Mutating an antibody Fv against a PemK/MazF family toxin

The target is a type II toxin-antitoxin system PemK/MazF family toxin from Solobacterium moorei, possibly a single domain of it.

Target sequence: MQIYQTELEANKKVRPVLIIQNNLGNKYSPTTIVACLSSKTATKANIPTHYHLPEIDGLRYRSMVLCEQIRVIDKNRLMCKLARLSKSDMYAINVRLRISLDMSRSKKGIKVTP

Starting Fv, with VH and VL each numbered sequentially: VH: QVQLQESGPGLVAPSQSLSITCTVSGFSLTSYIDNWVRQPPGKGLEWLGMIGYEDGALYNSALKSRLSISKDNSKSQVFLKMNSLHTDDTARYYCARVRRADLVYWGQGTTLTVSS VL: DIVLTQSPASLSASVGETVTITCRASGNIDKYLAWYQQKQGKSPQLLVYYANKLADGVPSRFSGSGSGTQYSLKINSLQPDDFGSYYCQHDIDLIWTFGGGTKLEIK

A model of the two together, with the target as the first chain:
Amino acid sequence: MQIYQTELEANKKVRPVLIIQNNLGNKYSPTTIVACLSSKTATKANIPTHYHLPEIDGLRYRSMVLCEQIRVIDKNRLMCKLARLSKSDMYAINVRLRISLDMSRSKKGIKVTP
Amino acid sequence: QVQLQESGPGLVAPSQSLSITCTVSGFSLTSYIDNWVRQPPGKGLEWLGMIGYEDGALYNSALKSRLSISKDNSKSQVFLKMNSLHTDDTARYYCARVRRADLVYWGQGTTLTVSS
Amino acid sequence: DIVLTQSPASLSASVGETVTITCRASGNIDKYLAWYQQKQGKSPQLLVYYANKLADGVPSRFSGSGSGTQYSLKINSLQPDDFGSYYCQHDIDLIWTFGGGTKLEIK
């Protein structure tokens, strides 16, 4: 997953985003799917859809990924590549995305066997 | 030790083009943003533009039509091109590499004089 | 477009004095402001980032402060090595904006 500086909406504030769309979608679609980043990491709240990134070269300020702030954007709004996430950070992001989309709610086993 | 070194032609005639190279040494493999800044004699600092660690360049809007920034990561080099030079483009030109807000590396700068 | 206005443009002071340089932004910049020192004939060097955080190796007699649109750099107990030019800088969406500079000269 890669972090890009982008203009989310026309004539709106430019901010970093994480590309979360799969490679096939990114190859053939004029749009992509992103999760927003925020440098406001001094919050006291522990929100389960937020992932606090480590310090990452290419990001000027320490940031968190807001996995509940999922958007579709035109690829033309991507301005420049800032950084690429590590494999461990990508796994942590995928966990938060599943929470945001209610994909980890499944009871895979029956809880009748203690 | 991270070191940045600018090299350029020194003296150029008006209407010609400038090409300056920033060569980076002592830098570990990681993500970064490269910037170009100039300073006319006795004056302040003026940002020219930047390039992302793999792609994407942003430019000073007043100079955008004359500027091009590119890079060759295999040689650890960043390039600044400026067309249609004027005498007021006379300045010291710096490259600066940013890893994070607190980790910024500057070159020594190279002087460009635009004169007939 | 954010404009940074530094004052004063130049300043004379003696060794041991305390000086304050100000930087005013044309709009709220949320503490995304840096201070640079540039000695005669040298490249700029980072002193302060995020309004009030000292870069590594910067003496504690330097301090930054401010929020919103008004920011300051304070230099306590000036040393001979502190004379030179000072610039505030804002990084708005990867676009750098510099103040006009303050030249600090020995009295």

Every structure and every effect on binding described here is a computer prediction, not a measurement.

1. VH S31T/L58M makes the modelled interaction stronger. In CDR-H1, VH Ser31 rests against target Ala83. Threonine keeps that contact and adds a hydrogen bond to the backbone of target Asp57, perhaps because its branched side chain holds the hydroxyl in place. In CDR-H2, VH Met58 covers target Met79 as the leucine did. The hydrogen bond is a plausible source of the gain, though neither mutation is tested alone. Both are carried forward.

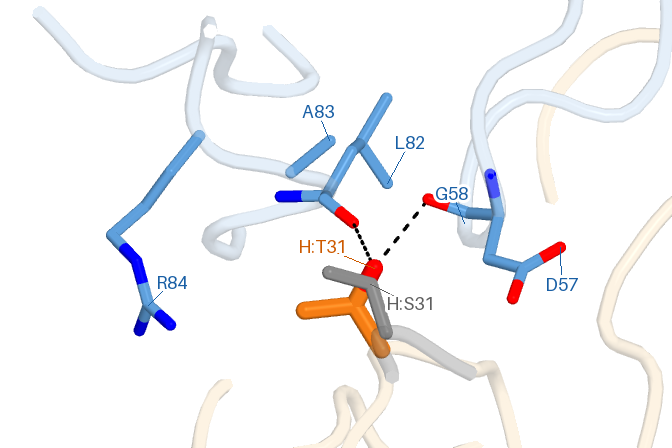
VH S31T near target Asp57, Gly58 and Ala83, with the old side chain gray, the new one orange and target residues blue. Dashes in these pictures mark polar contacts in a single prediction; a bond that most other predictions lack is treated as absent in the text.

2. VH E54F with VL Y32A is predicted to be very damaging. Phenylalanine at VH 54 lies along target Lys81, Leu82 and Ala83 but gives up the glutamate's salt bridge to Lys81, and neighboring VH Tyr53 loses contact with Lys81 and Leu82. In CDR-L1, VL Ala32 still touches target Tyr61 but lacks the tyrosine's hydrogen bond to Ser39. The new nonpolar contacts apparently do not repay these losses, and design 1 remains the best so far.

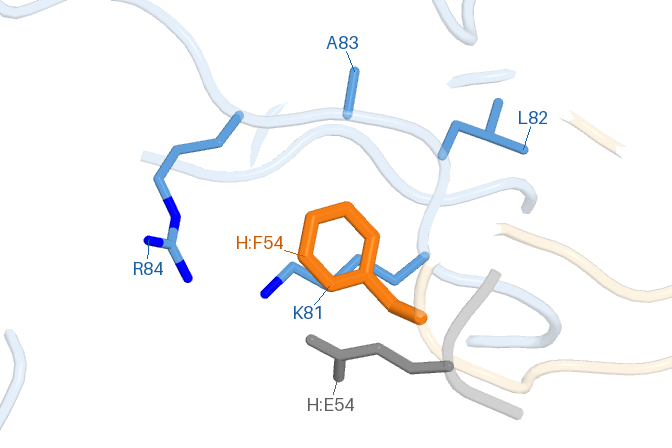
VH E54F beside target Lys81, Leu82 and Ala83.

3. VH T31I with VL D30N is predicted to be severely harmful. No reliable complex emerges, so only the old contacts can guide us. Isoleucine lacks the hydroxyl with which VH Thr31 bonds to the backbone of target Asp57, and neutral asparagine cannot keep the salt bridge from VL Asp30 to target Lys40. Either loss could matter.

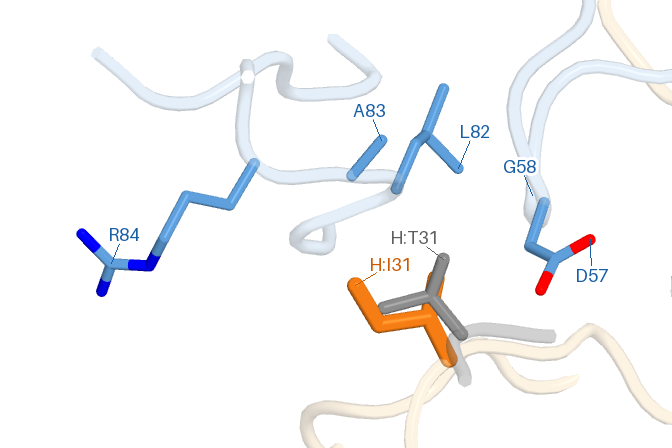
VH T31I with target Asp57, Gly58 and Ala83.

4. With VH R100F and VL Y50G, the modelled interaction gets far weaker, and the Fv has no dependable placement. VH Arg100, in CDR-H3, normally lies against target Ile56 and pairs with Asp57, a charge interaction that phenylalanine cannot make. Glycine at VL 50, in CDR-L2, removes a ring that sits against target Tyr61.

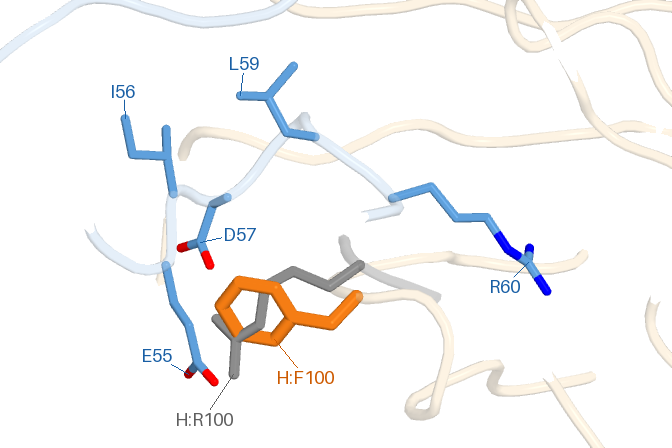
VH R100F with target Glu55, Ile56 and Asp57.

5. VL I92Y is predicted to be harmless, with no clear benefit. This CDR-L3 isoleucine only grazes target Ser39, whereas the longer, polar tyrosine forms a hydrogen bond to target Lys13. Meanwhile, VH Val98 loses contact with target Arg60. An added hydrogen bond need not yield a net gain, and the mutation is not kept here.

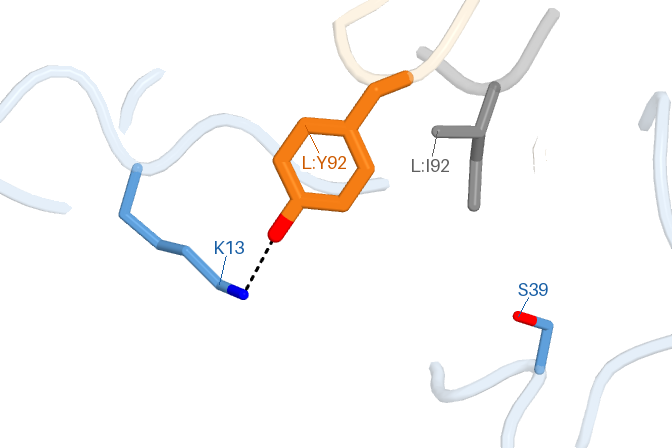
VL I92Y with target Lys13 and Ser39.

6. VH D55E weakens the modelled interaction. The CDR-H2 aspartate only brushes target Cys80, and the longer glutamate brushes Cys80 and Lys81 without forming a salt bridge. VH Tyr53 loses contact with target Leu82 but gains a backbone hydrogen bond to Lys81, and other contacts appear too, so the contacts do not readily explain the decline.

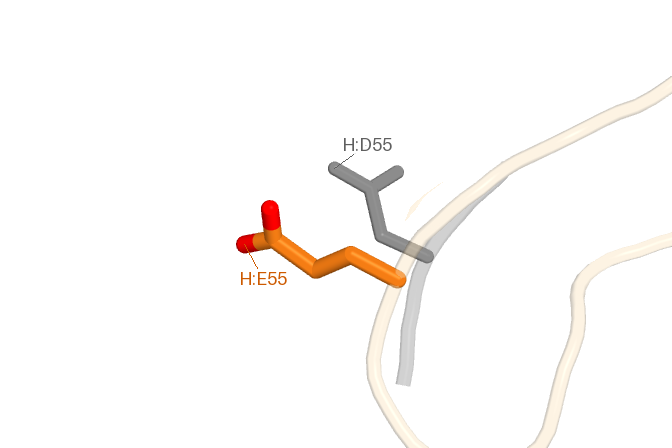
VH D55E, with no target residue near enough to be drawn.

7. VH Y32T/R99L with VL D91E is predicted to be highly damaging and gives no credible bound structure. VH Tyr32 has only a marginal contact with target Gly58. VH Arg99, however, forms a salt bridge with target Asp57 and a backbone hydrogen bond with Gly58, and leucine removes its charge. VL Asp91 pairs with target Arg60; glutamate keeps the charge but may place it too far out. The mutations cannot be judged separately.

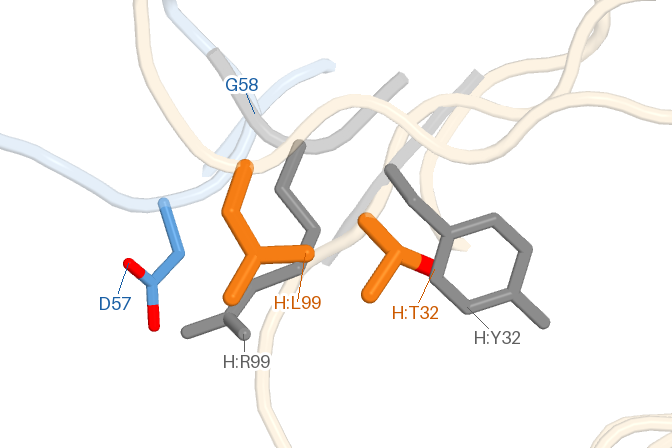
VH R99L and Y32T with target Asp57 and Gly58.

8. For VH T31K/R99H, the modelled interaction is much weaker, and the position of the Fv is uncertain. Both original residues engage target Asp57, VH Thr31 through a hydrogen bond and VH Arg99 through a salt bridge. Histidine is shorter than arginine and mostly neutral, and a lysine placed nearby evidently does not compensate.

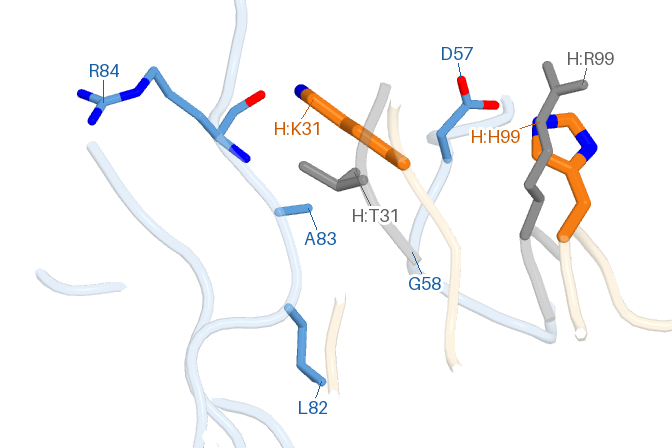
VH R99H and T31K with target Asp57, Gly58 and Ala83.

9. VL D30L/Y32F is predicted to be harmful. VL Leu30 touches target Lys40 but loses the salt bridge. VL Phe32 keeps the ring against target Ser39 and Tyr61 but, without a hydroxyl, loses the hydrogen bond to Ser39. A new backbone hydrogen bond from VL Asp93 to target Gln5 does not offset the decline. This suggests that CDR-L1 needs polar groups as well as a good fit.

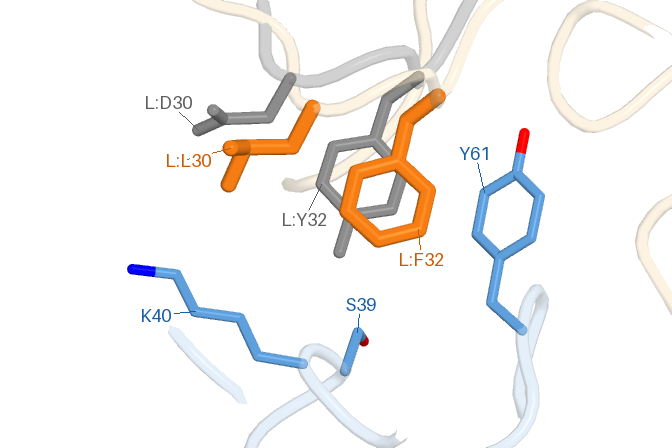
VL Y32F and D30L with target Ser39, Lys40 and Tyr61.

10. VH R99Y with VL W96Y makes the modelled interaction far weaker, leaving no trustworthy complex. VL Trp96 only skims target Arg60, although shrinking it could disturb the packing between VH and VL. Tyrosine at VH 99 cannot form the salt bridge to target Asp57. The loss of that bridge, shared with designs 7 and 8, is a likely common cause.

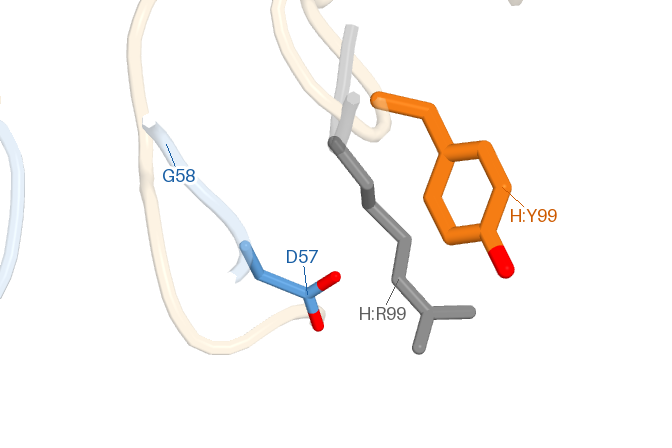
VH R99Y with target Asp57 and Gly58.

11. VL Y32E/N52D/I92Y is predicted to be advantageous. Like the tyrosine, VL Glu32 hydrogen-bonds to target Ser39 and touches Tyr61, but it adds salt bridges to Arg15 and Arg60. VL Tyr92 lies against target Lys13 and Arg15 and hydrogen-bonds to both, using its backbone for Arg15. VL 52 makes no lasting target contact before or after, and VL Tyr50 gains a hydrogen bond to the backbone of target Ser39. Since I92Y alone changed little, an acid facing the arginines is an attractive explanation, though the mutations may cooperate. All three enter the best design so far.

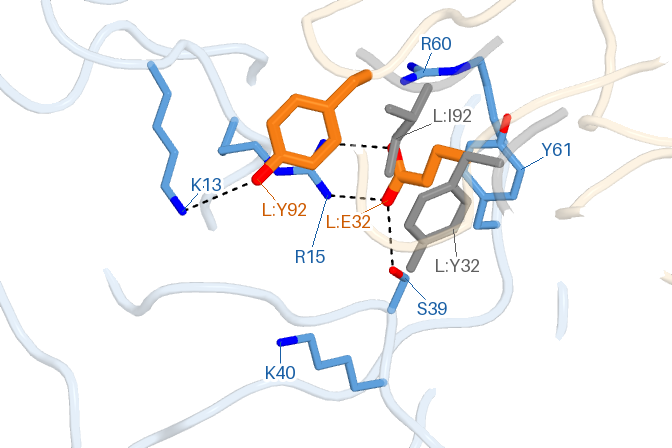
VL Y32E and I92Y with target Lys13, Arg15, Ser39, Arg60 and Tyr61.

12. VH L29F is predicted to be helpful and is carried forward. The leucine has no persistent target contact, and the phenylalanine only just reaches target Asp57. VH Thr30 actually loses its hydrogen bond to Asp57, and VH Asp102 comes close to the like-charged target Glu55. The contacts therefore do not explain the gain. The larger ring may support CDR-H1 from within, but that is conjecture.

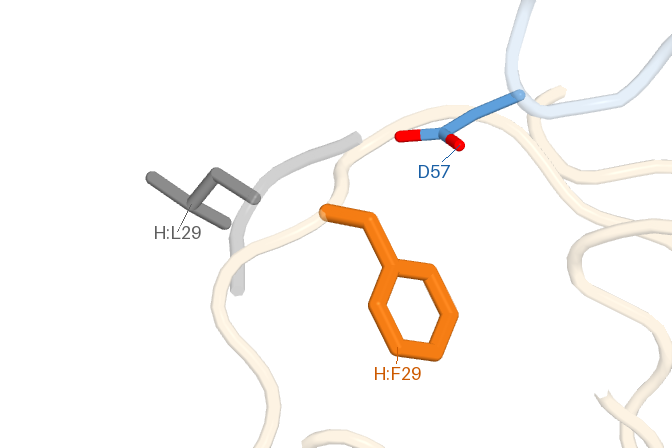
VH L29F near target Asp57.

13. VL D91I is predicted to be severely damaging, with no reliable binding arrangement. In the best design so far, VL Asp91 forms a salt bridge and a backbone hydrogen bond with target Arg60, and a hydrogen bond with Tyr61. Isoleucine puts hydrocarbon where the carboxylate was. Because this mutation stands alone, it is direct evidence that the model depends on this aspartate, probably for its charge and fit.

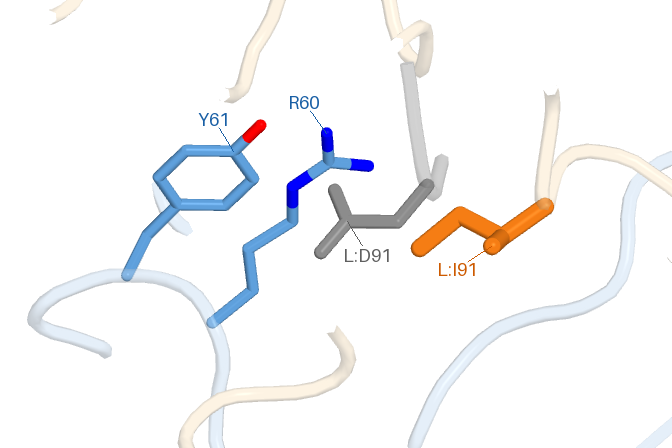
VL D91I with target Arg60 and Tyr61.

14. VH E54F/G56I/R100Y greatly weakens the modelled interaction, and no convincing complex forms. The aromatic replacements remove the salt bridges from VH Glu54 to target Lys81 and from VH Arg100 to target Asp57. Isoleucine also adds bulk where VH Gly56 passes lightly over target Met79 and Cys80. Any of these could contribute.

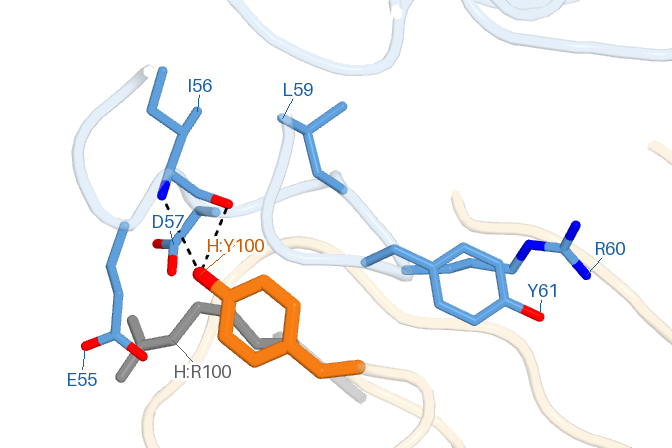
VH R100Y with target Glu55, Ile56 and Asp57.

15. VH G52N/R100I with VL Y92I is predicted to be very harmful, and the Fv finds no settled position. Asparagine may crowd the spot where VH Gly52 grazes target Cys80, and VL 92 loses the ring that lies along target Arg15. Isoleucine at VH 100 could in principle cover target Ile56 but, like phenylalanine and tyrosine, cannot pair with Asp57.

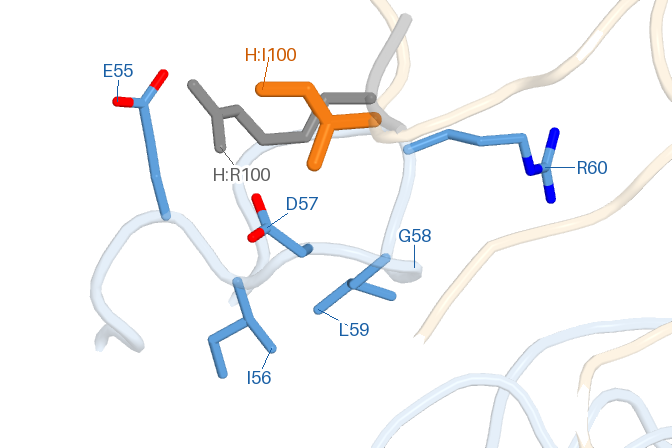
VH R100I laid onto the earlier design's pose, with target Glu55, Ile56 and Asp57.

16. With VH Y53G/A101W, the modelled interaction becomes far weaker and its geometry unreliable. Glycine strips away the VH Tyr53 ring that covers target Lys81 and Leu82. VH Ala101 sits against target Arg60 and Tyr61, close enough for a backbone-to-backbone hydrogen bond with Arg60, so there may be no room for tryptophan.

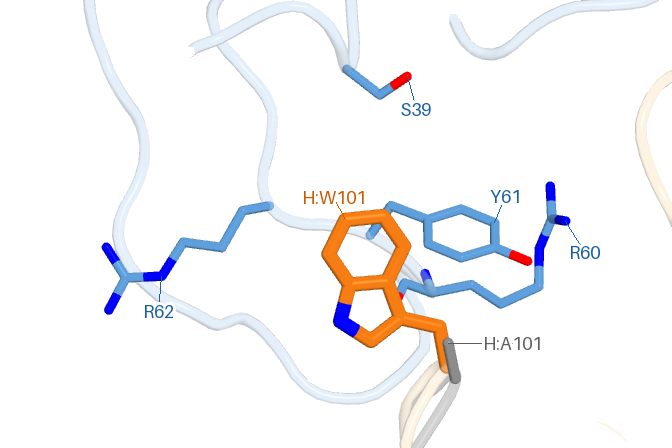
VH A101W laid onto the earlier design's pose, with target Ser39, Arg60 and Tyr61.

17. VH G56L is predicted to be highly damaging. The Fv binds in a different pose: instead of skirting target Met79 and Cys80, VH 56 now contacts target Tyr91, Val95 and Arg98, with a backbone hydrogen bond to Tyr91. These contacts belong to another arrangement and do not add to the original one. Together with G56I in design 14, this suggests that CDR-H2 needs glycine's small size or backbone freedom here.

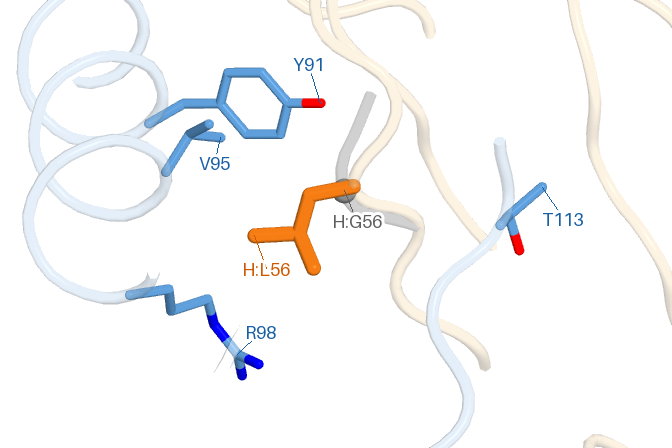
VH G56L with the old binder laid onto the new pose, near target Tyr91, Val95 and Arg98.

18. VH F29K with VL Y92Q/D93W makes the modelled interaction weaker. VL Asp93 only brushes target Gln5 and Val14, whereas tryptophan spreads over Pro16, Ser39, Leu59, Arg60 and Tyr61. However, VL Gln92 touches target Lys13 and Val14 in place of Arg15, and VH Ile33 and Tyr53 lose their hold on the target's Lys81–Leu82 segment. VH Lys29 makes no stable contact, though VH Thr30 regains its bond to target Asp57. A large residue can apparently gain local contacts while unsettling the rest of the interface.

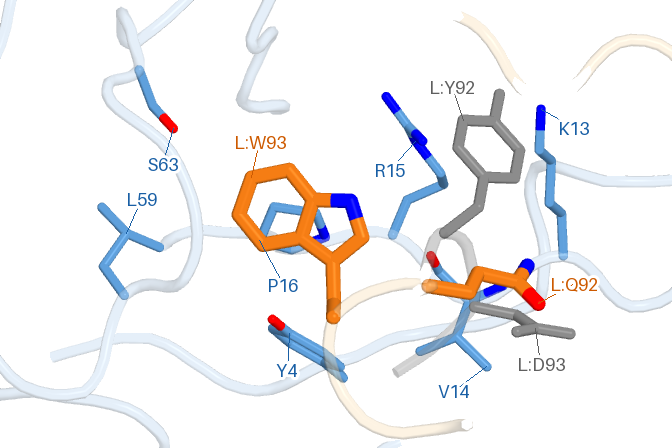
VL D93W and Y92Q with the old binder laid onto the new pose, near target Lys13, Val14, Arg15, Pro16 and Leu59.

The best design overall is design 12, which carries VH L29F/S31T/L58M and VL Y32E/N52D/I92Y. Its predicted interaction is far stronger than that of the starting Fv, and its interface is modelled with confidence.

Final sequence: VH: QVQLQESGPGLVAPSQSLSITCTVSGFSFTTYIDNWVRQPPGKGLEWLGMIGYEDGAMYNSALKSRLSISKDNSKSQVFLKMNSLHTDDTARYYCARVRRADLVYWGQGTTLTVSS VL: DIVLTQSPASLSASVGETVTITCRASGNIDKELAWYQQKQGKSPQLLVYYADKLADGVPSRFSGSGSGTQYSLKINSLQPDDFGSYYCQHDYDLIWTFGGGTKLEIK

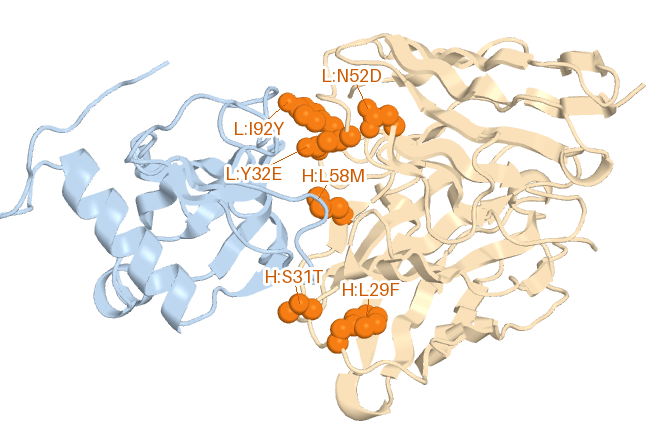
The final complex, with the target pale blue, the binder pale orange and side chains that differ from the start as orange spheres.

The predictions favor a binder that matches the charges along the target's Glu55–Tyr61 loop. Target Asp57 is met by arginines at VH 99 and 100 and by the hydroxyl of VH Thr31. Target Arg60 and Tyr61 are met by a short acid at VL 91, a small residue at VH 101 and the ring of VL Tyr50. The evidence is most direct for VL Asp91, since the arginines were only replaced alongside other mutations.

On the adjoining basic surface, the predictions favor acids at VL 30 and 32, facing target Lys40 and Arg15, with a hydrogen bond to Ser39 preserved and VL Tyr92 lying along Arg15. On the target's Met79–Ala83 strand, they favor nonpolar cover from VH Ile33, Tyr53 and Met58 and VL Leu94, with VH Glu54 paired to Lys81. They also favor phenylalanine at VH 29 and aspartate over glutamate at VH 55, for reasons the contacts leave open.

The changes to avoid, according to these models, are trading salt bridges or hydrogen bonds for nonpolar contact, and adding bulk at VH Gly56 or, less certainly, at VH Gly52, VH Ala101 and VL Asp93.